Substitutions in an antibody Fv against a class I SAM-dependent methyltransferase

The surface this Fv covered on the class I SAM-dependent methyltransferase was mostly loop, bordered by a bit of strand and one side of a helix. It mixed acidic side chains with aromatic and aliphatic ones, and included several lysines. All structures and effects here came from a structural model, so they are plausible predictions that have not been checked by experiment.

Target: MIKKIILDACCGSRMFHFNKHNPSVLFADNREIETTMKDGDKVRHLEVKPDVFHDFTDMPYENETFWHIVFDPPHLIKGGKNSWLIKKYGKLPENWQEVIKKGFDECMRVLKPNGTLIFKWNETQIPVSKILNVIEYQPIYGHKSGKHNKTHWLAFVKMDNNDYL

Starting design: VH: EVQLLESGGGLVQPGGSLRLSCAASGFTLIDHAISWVRQAPGKGLEWVSTISFRGGNTYDAESVKGRFTISRDNSKNTLYLQMNSLRAEDTAVYYCAKLPLKFPSDYGPEPKYPWGQGTLVTVSS VL: QSALTQPRSVSGSPGQSVTISCTGTRSDLRRETSFSWYQQHPGKAPKVIIYDVSKRLSGVPDRFSGSKSGNTASLTISGLQAEDEADYYCSAPVGYDWLFGGGTKVTVL

Predicted complex (target, then binder):
């Protein structure tokens, strides 16, 4: 039996997975979408088909379940409901600080000790510095990507408080 | 030893209110999702309400939504069920319990799923 | 009306095998459904005997086994004994909502 040891907490269309059907990954989201829509002059297909539905601020898993977590939450607070970007990535509510903090704290709850987390954040609307002020953990390293270098990939390890010796 | 102990059941008239308590020992309630489950006389088990880990979101069955409120007091390590607008069909033994979630860890101790012994609530004129 | 359907009763003689089915009909039950089984003797609280489809808790005799095919879980009691006479419930989580079957009374003849 292949055990689900990796959580993708906001899987969307699974864009970043080399194997979109990886049996070791639990693909979760609070949406299920299959649609076609225009993006300017282009016609695009959007498919969000999670293995399970969950609210990432209140995940229905036991403490210390996963060895690795991908956390790619919605990063947009502005945009029309019918825009391609909002459909693709979702929209953060006005209380986004609380939502992001709860989501990250839930990721750390379900992450095993010494487990790892990759946090993806696009700072087009909300600077990454504001996000890092909200979460109580510090990344160990990171890199930028994307057309304008606005997407951050930040790595975290769940360590005990005594790691500072 | 991990234990749950309910109290606060009794006889109440329709439309009345009652608060159940569930004292936890051997573990810290805030670190777990804990539920109320009820069983009417001669009937099966019915999930009633759950309070989630740390964040404290609550989830209620449709049959009790808006009438029952689950809560916890972390300083007393105690779970509560506030029951309002009680009806005859709410007559049951009420259990607090930790219920199995998906994807239990294969590393670490075997999971524990404690149940209390239950407290009887009778709603009758 | 339970969202998980169980037979109302099953019976067997000592030493025989009985099987209890549990069938989910809700569309939000996905193929990753994790069934649990509870045993309840008269006047006692229920206790979990099997979790995550087939895993027995310590202290549960190995004559109890669980399995799943699609949205149907099965509990089998091999080598039926008098103390197995009890009510048995299946359950499945859907997030923090739990479905329970209606229960099955096992009678030992």
């Amino acid at each position: 039996m292949i055990k689900k040891i990796i959580l993708d907490a906001c899987c969307g269309s699974r864009m970043f997975h080399f194997n979109k059907h990886n049996p070791s990954v639990l693909f979760a989201d609070n949406r299920e979408i299959e649609t076609t829509m225009k993006d300017g002059d282009k016609v695009r297909h959007l498919e969000v088909k999670p293995d399970v539905f969950h609210d990432f601020t209140d995940m229905p898993y036991e403490n210390e379940t996963f060895w690795h977590i991908v956390f790619d939450p919605p990063h947009l607070i502005k945009g029309g409901k019918n825009s391609w970007l909002i459909k693709k990535y979702g929209k953060l509510p006005e209380n986004w600080q609380e939502v992001i903090k709860k989501g990250f704290d839930e990721c750390m709850r379900v992450l095993k000790p010494n487990g790892t987390l990759i946090f993806k954040w696009n700072e087009t609307q909300i600077p990454v510095s504001k996000i890092l002020n909200v979460i109580e953990y510090q990344p160990i390293y990171g890199h930028k990507s994307g057309k304008h270098n606005k997407t951050h990939w930040l790595a975290f390890v769940k360590m005990d408080n005594n790691d500072y010796l | 030893e991990v234990q749950l102990l309910e109290s606060g059941g009794g006889l109440v008239q329709p439309g009345g209110s009652l608060r159940l308590s569930c004292a936890a020992s051997g573990f810290t309630l805030i670190d777990h999702a804990i539920s109320w489950v009820r069983q009417a006389p001669g009937k099966g088990l019915e999930w009633v309400s759950t309070i989630s880990f740390r964040g404290g979101n609550t989830y209620d069955a449709e049959s009790v939504k808006g009438r029952f409120t689950i809560s916890r007091d972390n300083s007393k390590n105690t779970l509560y069920l506030q029951m309002n607008s009680l009806r005859a069909e709410d007559t049951a033994v009420y259990y607090c319990a930790k219920l199995p979630l998906k994807f239990p860890s294969d590393y670490g101790p075997e999971p524990k799923y404690p149940w209390g012994q239950g407290t009887l609530v009778t709603v009758s004129s | 009306q339970s969202a998980l359907t169980q037979p109302r009763s099953v019976s067997g003689s000592p030493g025989q095998s009985v099987t209890i089915s549990c069938t989910g009909t809700r569309s939000d039950l996905r193929r990753e459904t994790s069934f649990s089984w509870y045993q309840q003797h008269p006047g006692k609280a229920p206790k979990v005997i099997i979790y995550d489809v087939s895993k027995r808790l310590s202290g549960v005799p190995d004559r109890f086994s669980g399995s799943k095919s699609g949205n149907t879980a099965s509990l089998t009691i091999s080598g039926l004994q008098a103390e197995d006479e009890a009510d048995y419930y299946c359950s499945a989580p859907v997030g923090y909502d739990w479905l329970f079957g209606g229960g099955t009374k096992v009678t030992v003849l």

Numbering runs sequentially along each chain. At the start, heavy Ser52, Asn57 and Tyr59 in CDR-H2 hydrogen bonded to target Asp58. CDR-H3 lay across target Leu26, Pro60, Tyr61 and Glu62, while light Arg30 formed a salt bridge with target Glu32.

The first variant combined heavy Tyr59Ile and Pro104Ala, and predicted affinity was far lower. Tyr59 had both hydrogen bonded to and rested against target Asp58, and the Pro104 backbone in CDR-H3 had bonded to target Lys3. Isoleucine lacks a hydroxyl and alanine restrains a loop less than proline, but the variant could not be placed reliably, so neither explanation could be checked.

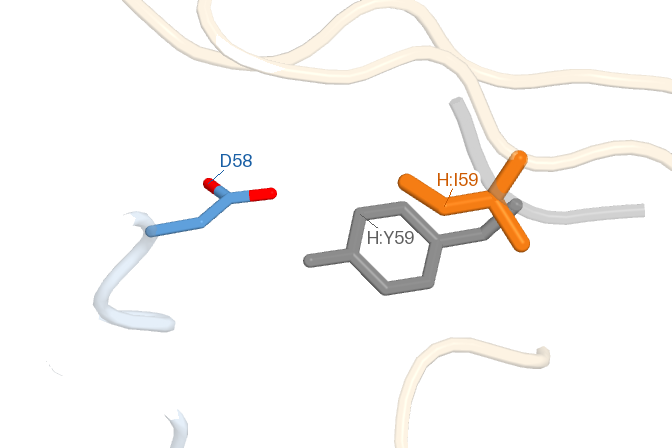
Heavy Tyr59Ile beside target Asp58, with the old side chain in gray, the new one in orange and the target in blue. These views use one predicted model apiece and draw its polar contacts as dashes; the text follows the consensus of the predictions, so the two can differ.

Heavy Ser52His and Ser105Trp with light Tyr96Asn were predicted to impair binding severely. The serines had hydrogen bonded to target Asp58 and Lys112, respectively, and the tyrosine had covered target Asp58, Met59 and Pro60. No trustworthy arrangement emerged, though crowding at the serine sites and loss of the ring were both plausible causes.

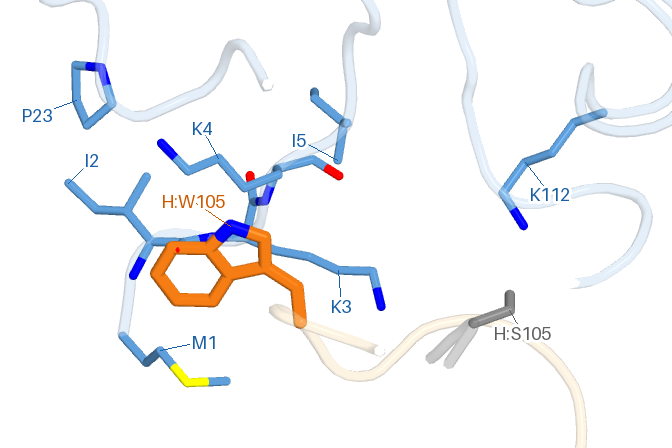
Heavy Ser105Trp, laid onto the earlier design's pose, near target Lys3, Lys4, Ile5 and Lys112.

The adjacent CDR-H2 substitutions heavy Ser52Asn and Phe53Trp were expected to reduce affinity by a wide margin. Ser52 had bonded to target Asp58, and Phe53 had sat against target Tyr61, Glu62, Asn63 and Arg109. Both replacements were larger and may have overfilled a snug site, but the modelled complex was too uncertain to show their contacts.

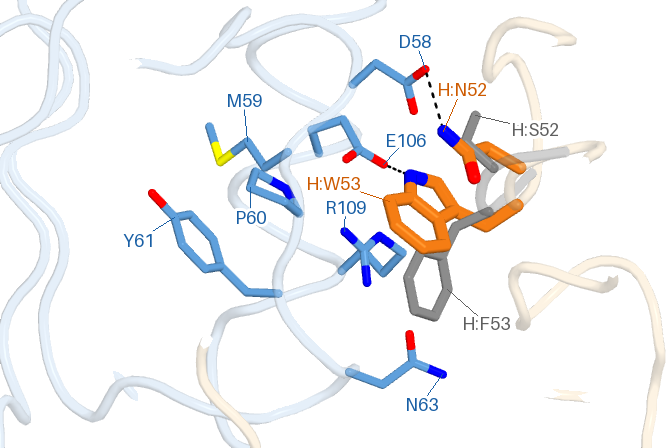
Heavy Phe53Trp and Ser52Asn with target Asp58, Tyr61, Asn63 and Arg109.

With heavy Gly55Asn alone, computed binding went down. The CDR-H2 glycine had made no lasting contact, whereas asparagine hydrogen bonded to the backbone of target Thr57. However, heavy Phe53 lost its contact with target Glu62, so the new bond may have come at a cost to the loop's fit. The starting sequence remained the best design so far.

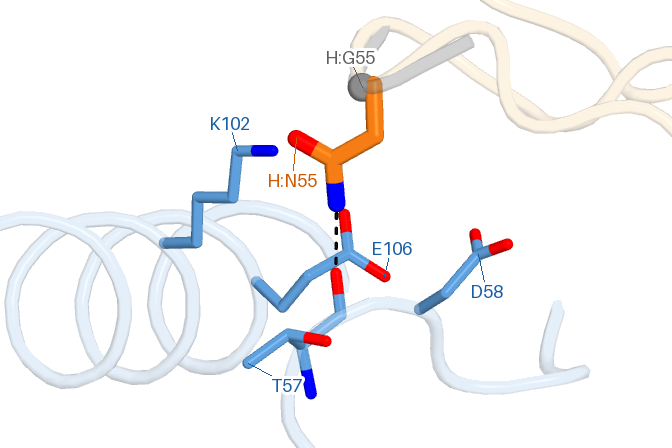
Heavy Gly55Asn with target Thr57, Asp58, Lys102 and Glu106.

Heavy Tyr107Phe was expected to enhance affinity. This CDR-H3 ring kept its contact with target Trp67 and added target Lys112, although heavy Phe103 came away from target Tyr61. Dropping the hydroxyl perhaps let the ring settle against the hydrocarbon part of the lysine. This became the best design so far.

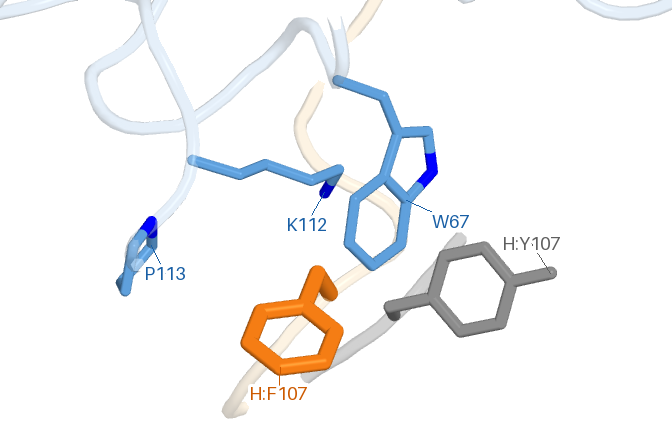
Heavy Tyr107Phe with target Trp67, Lys112 and Pro113.

On that background, heavy Phe103Tyr with light Tyr96Phe was predicted to improve binding. The Fv shifted, and the ring at heavy 103 moved from target Lys4 and Leu26 to Thr65 and Phe66. Light Phe96 in CDR-L3 gave up a hydrogen bond to the target Met59 backbone but still covered Asp58 through Pro60, suggesting that the ring mattered more than its hydroxyl. Heavy Asp106 also lost its salt bridge to target Lys3. Neither substitution could be credited separately, and both were carried forward.

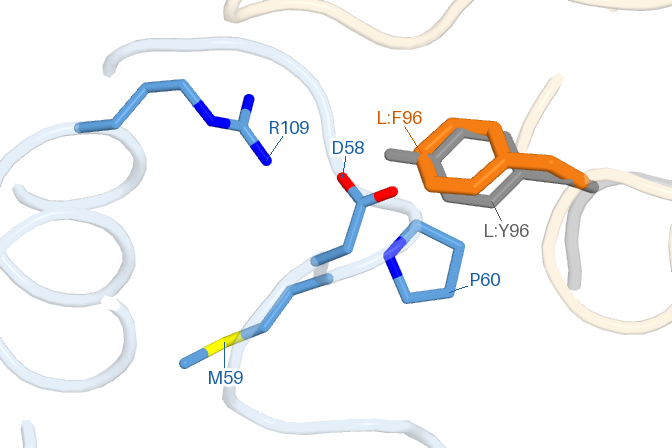
Light Tyr96Phe with target Asp58, Met59, Pro60 and Arg109.

Heavy His32Asn, Gly55Asn and Lys102Tyr together left predicted affinity about the same, and were not kept. Asn32 in CDR-H1 lost the histidine's glancing contact with target Glu62, and Asn55 again reached the target Thr57 backbone. Tyr102 in CDR-H3 touched target Tyr61 as well as Leu26, where the lysine had lain. Several light chain contacts disappeared, possibly offsetting these gains.

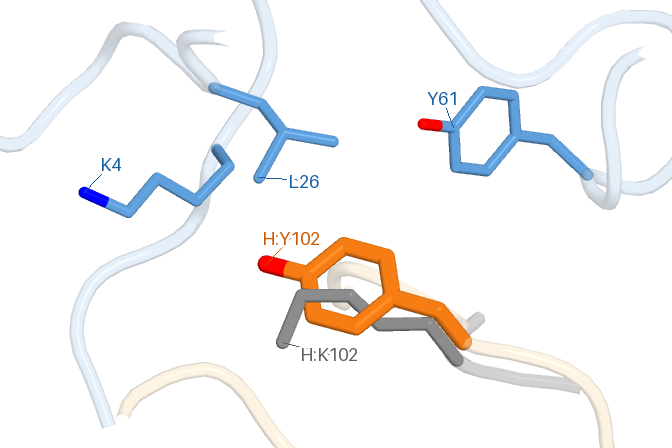
Heavy Lys102Tyr with target Lys4, Leu26 and Tyr61.

For heavy Asp31Leu and Pro104Asn with light Arg30His, computed binding went down sharply. Arg30 in CDR-L1 had paired with target Glu32, bonded to the Pro50 backbone and lain along Asp51 through Phe53. The shorter, mostly neutral histidine held none of this. Heavy Leu31 lost a backbone hydrogen bond to target Asn63, while heavy 104 only grazed the target before and after. The arginine looked like the main loss, but it was not tested alone.

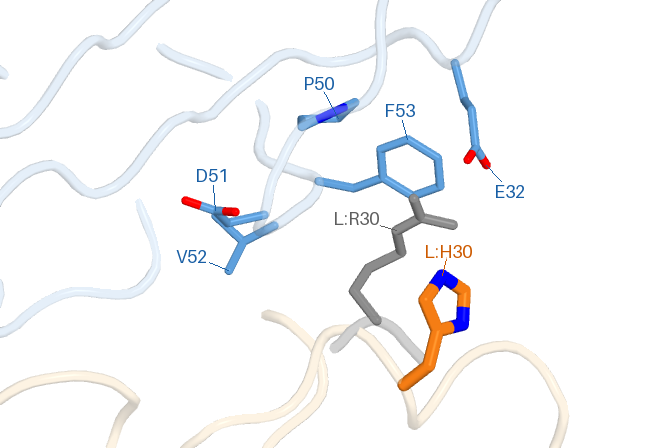
Light Arg30His with target Glu32, Pro50, Asp51, Val52 and Phe53.

Heavy Gly55Asn and Lys102Tyr returned, this time with heavy Lys112Glu, and predicted affinity was higher. The Fv shifted again. Where heavy Lys102 had rested on target Leu26, Tyr102 nestled among Leu26, Tyr61, Thr65 and Phe66, hydrogen bonded to the target Lys4 backbone, and paired its own backbone with that of target Glu62. Asn55 bonded to target Thr57 as before. Heavy 112 had no persistent contact as either lysine or glutamate, so any contribution was presumably indirect, through loop shape or charge. With all three substitutions, this became the best design so far.

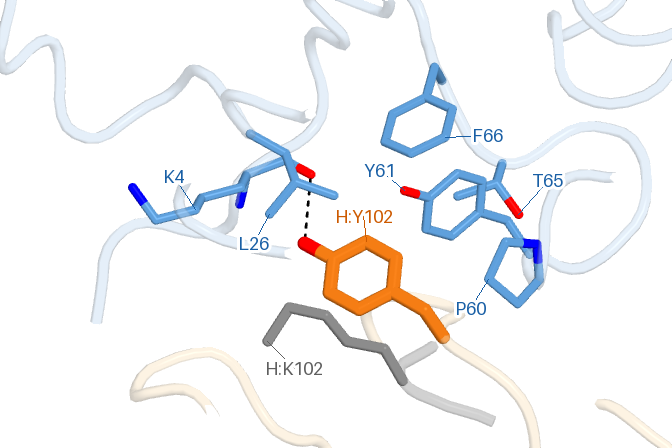
Heavy Lys102Tyr with target Lys4, Leu26, Tyr61, Thr65 and Phe66.

Heavy Tyr102Thr with light Phe96Leu was expected to reduce affinity greatly. Threonine engaged target Pro60 and Tyr61 but no longer reached Lys4, Leu26, Thr65 or Phe66. Leucine kept target Asp58 and Pro60 but lost Met59. Both smaller side chains probably left uncovered some surface that the rings had buried.

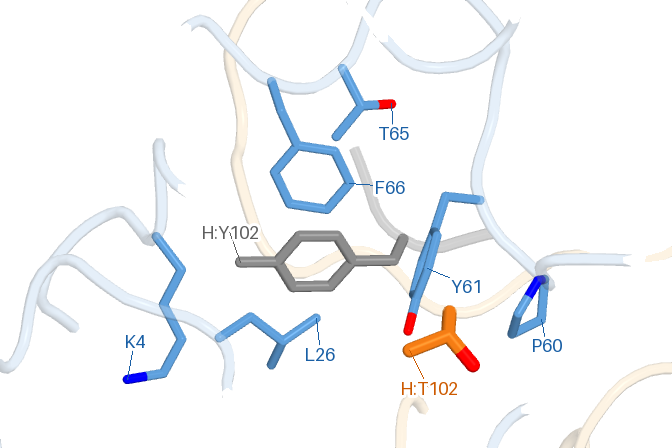
Heavy Tyr102Thr with target Leu26, Pro60, Tyr61, Thr65 and Phe66.

Heavy Pro104Val on its own lowered predicted affinity. Proline had by now been sitting against target Lys3 and Ile5, whereas valine only brushed Glu62. Nearby heavy Tyr102 also lost its hydrogen bonds to target Lys4 and Glu62, which suggested that the rigid proline helped hold CDR-H3 in shape.

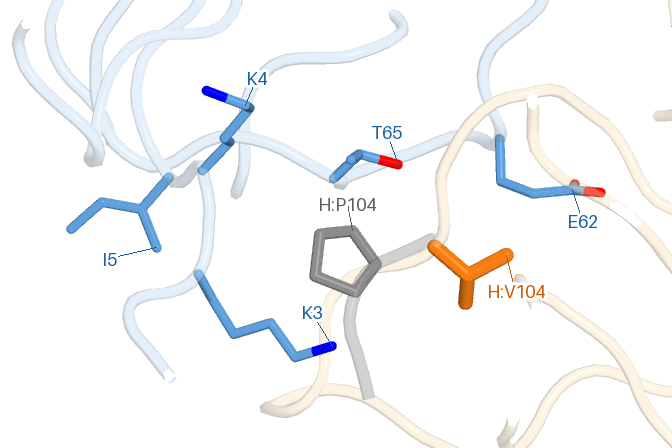
Heavy Pro104Val with target Lys3, Lys4, Ile5 and Glu62.

A variant carrying heavy Ser52Thr, Asn55Asp and Tyr59Lys was predicted to impair binding heavily. Thr52 preserved the hydrogen bond to target Asp58, but Lys59 did not replace the tyrosine's bond to it, despite the complementary charge. Asp55 lost the bond to the target Thr57 backbone, perhaps because aspartate lacks the amide donor of asparagine. Some CDR-H3 contacts loosened too.

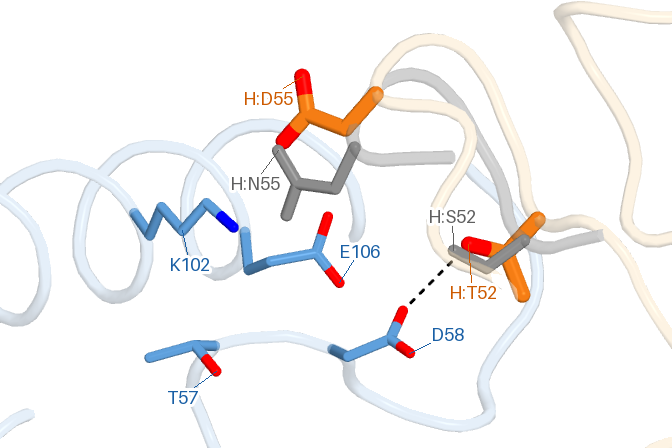
Heavy Asn55Asp and Ser52Thr with target Thr57, Asp58, Lys102 and Glu106.

With heavy Tyr102Met, computed binding went down. Methionine touched target Val52 and Tyr61, but the tyrosine's hydrogen bonds and its other packing were gone, and heavy Pro104 left target Lys3 and Ile5. A flexible hydrophobic chain apparently could not stand in for a flat ring with a polar tip.

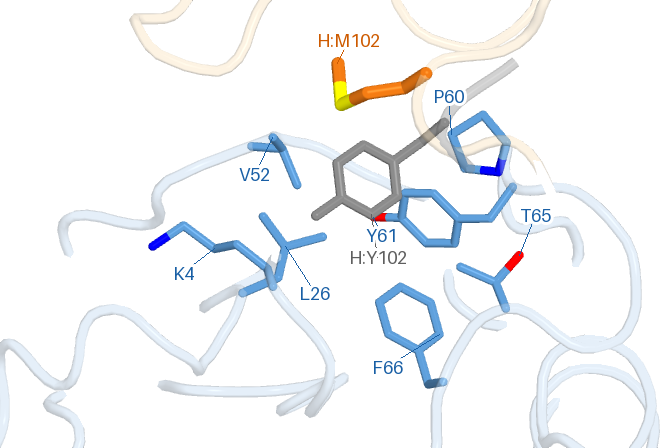
Heavy Tyr102Met with target Lys4, Leu26, Val52, Tyr61 and Phe66.

Pairing heavy Pro104Val with Phe107Asn was expected to reduce affinity. Both original residues had leaned on target Lys3 and Ile5, and the Phe107 backbone had bonded to target Lys112. Valine made no stable contact, and asparagine touched only target Trp67. Heavy Tyr102 again lost its hydrogen bonds, as it had with Pro104Val alone, so the asparagine's share was unclear.

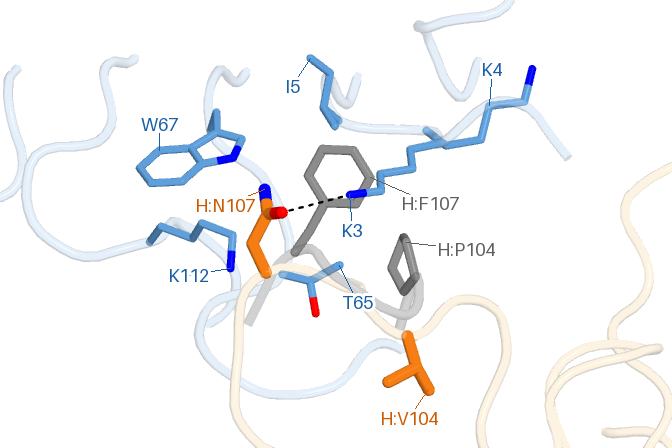
Heavy Phe107Asn and Pro104Val with target Lys3, Ile5, Trp67 and Lys112.

Heavy Tyr103Trp and Gly108Lys gave lower predicted affinity. Tryptophan kept target Glu62 but lost Thr65, and the lysine found no partner where glycine had skimmed target Lys112. Heavy Asp106 regained its salt bridge to target Lys3, yet heavy Tyr102 lost its hydrogen bonds, suggesting that the added bulk had rearranged the loop.

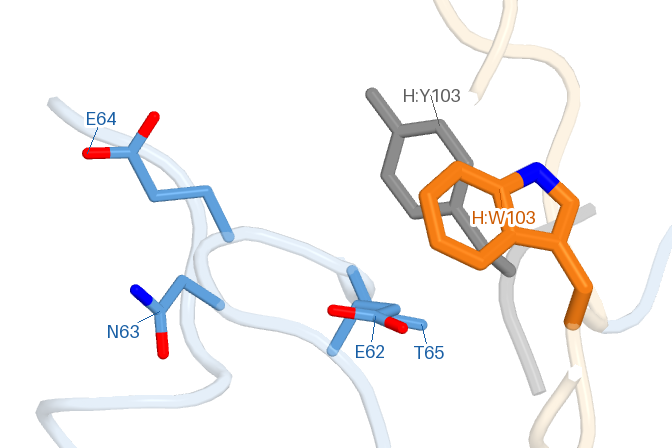
Heavy Tyr103Trp with target Glu62, Asn63, Glu64 and Thr65.

The best design overall carried heavy Gly55Asn, Lys102Tyr, Phe103Tyr, Tyr107Phe and Lys112Glu, plus light Tyr96Phe. Its predicted affinity was far higher than that of the starting design, and its interface was modelled with confidence.

Final design: VH: EVQLLESGGGLVQPGGSLRLSCAASGFTLIDHAISWVRQAPGKGLEWVSTISFRNGNTYDAESVKGRFTISRDNSKNTLYLQMNSLRAEDTAVYYCAKLPLYYPSDFGPEPEYPWGQGTLVTVSS VL: QSALTQPRSVSGSPGQSVTISCTGTRSDLRRETSFSWYQQHPGKAPKVIIYDVSKRLSGVPDRFSGSKSGNTASLTISGLQAEDEADYYCSAPVGFDWLFGGGTKVTVL

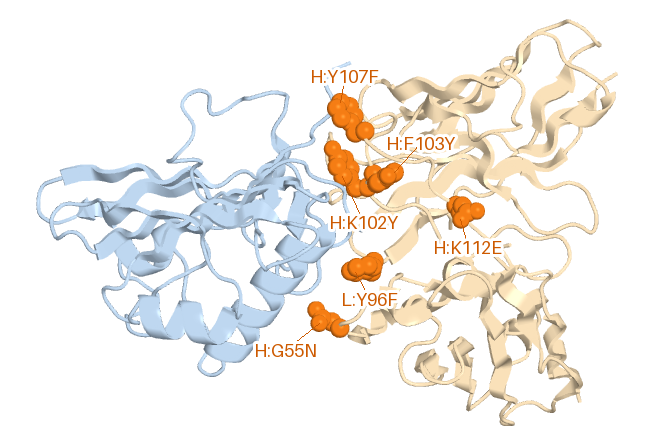
The whole final complex, with the target in pale blue, the binder in pale orange and side chains that differ from the start as orange spheres.

Against this target, the predictions favored a tyrosine at heavy 102, lying among target Leu26, Tyr61, Thr65 and Phe66 and bonding to the Lys4 backbone. It was best accompanied by tyrosine at heavy 103, proline at 104 and phenylalanine at 107. Around target Asp58 they favored neutral hydrogen bond donors at heavy 52, 57 and 59, with an aromatic ring at light 96 over target Met59 and Pro60. Long basic side chains at light 30 and heavy 98 supplied salt bridges to target Glu32 and Glu62, respectively.

Context mattered, since heavy Asn55 was unfavorable alone and came out ahead only alongside heavy Tyr102 and Glu112. The predictions weighed most clearly against replacing heavy Tyr102 or Pro104. Combined substitutions also argued against extra bulk at heavy 52 and 53, new charges in CDR-H2, and giving up light Arg30 or the rings at heavy 59 and light 96.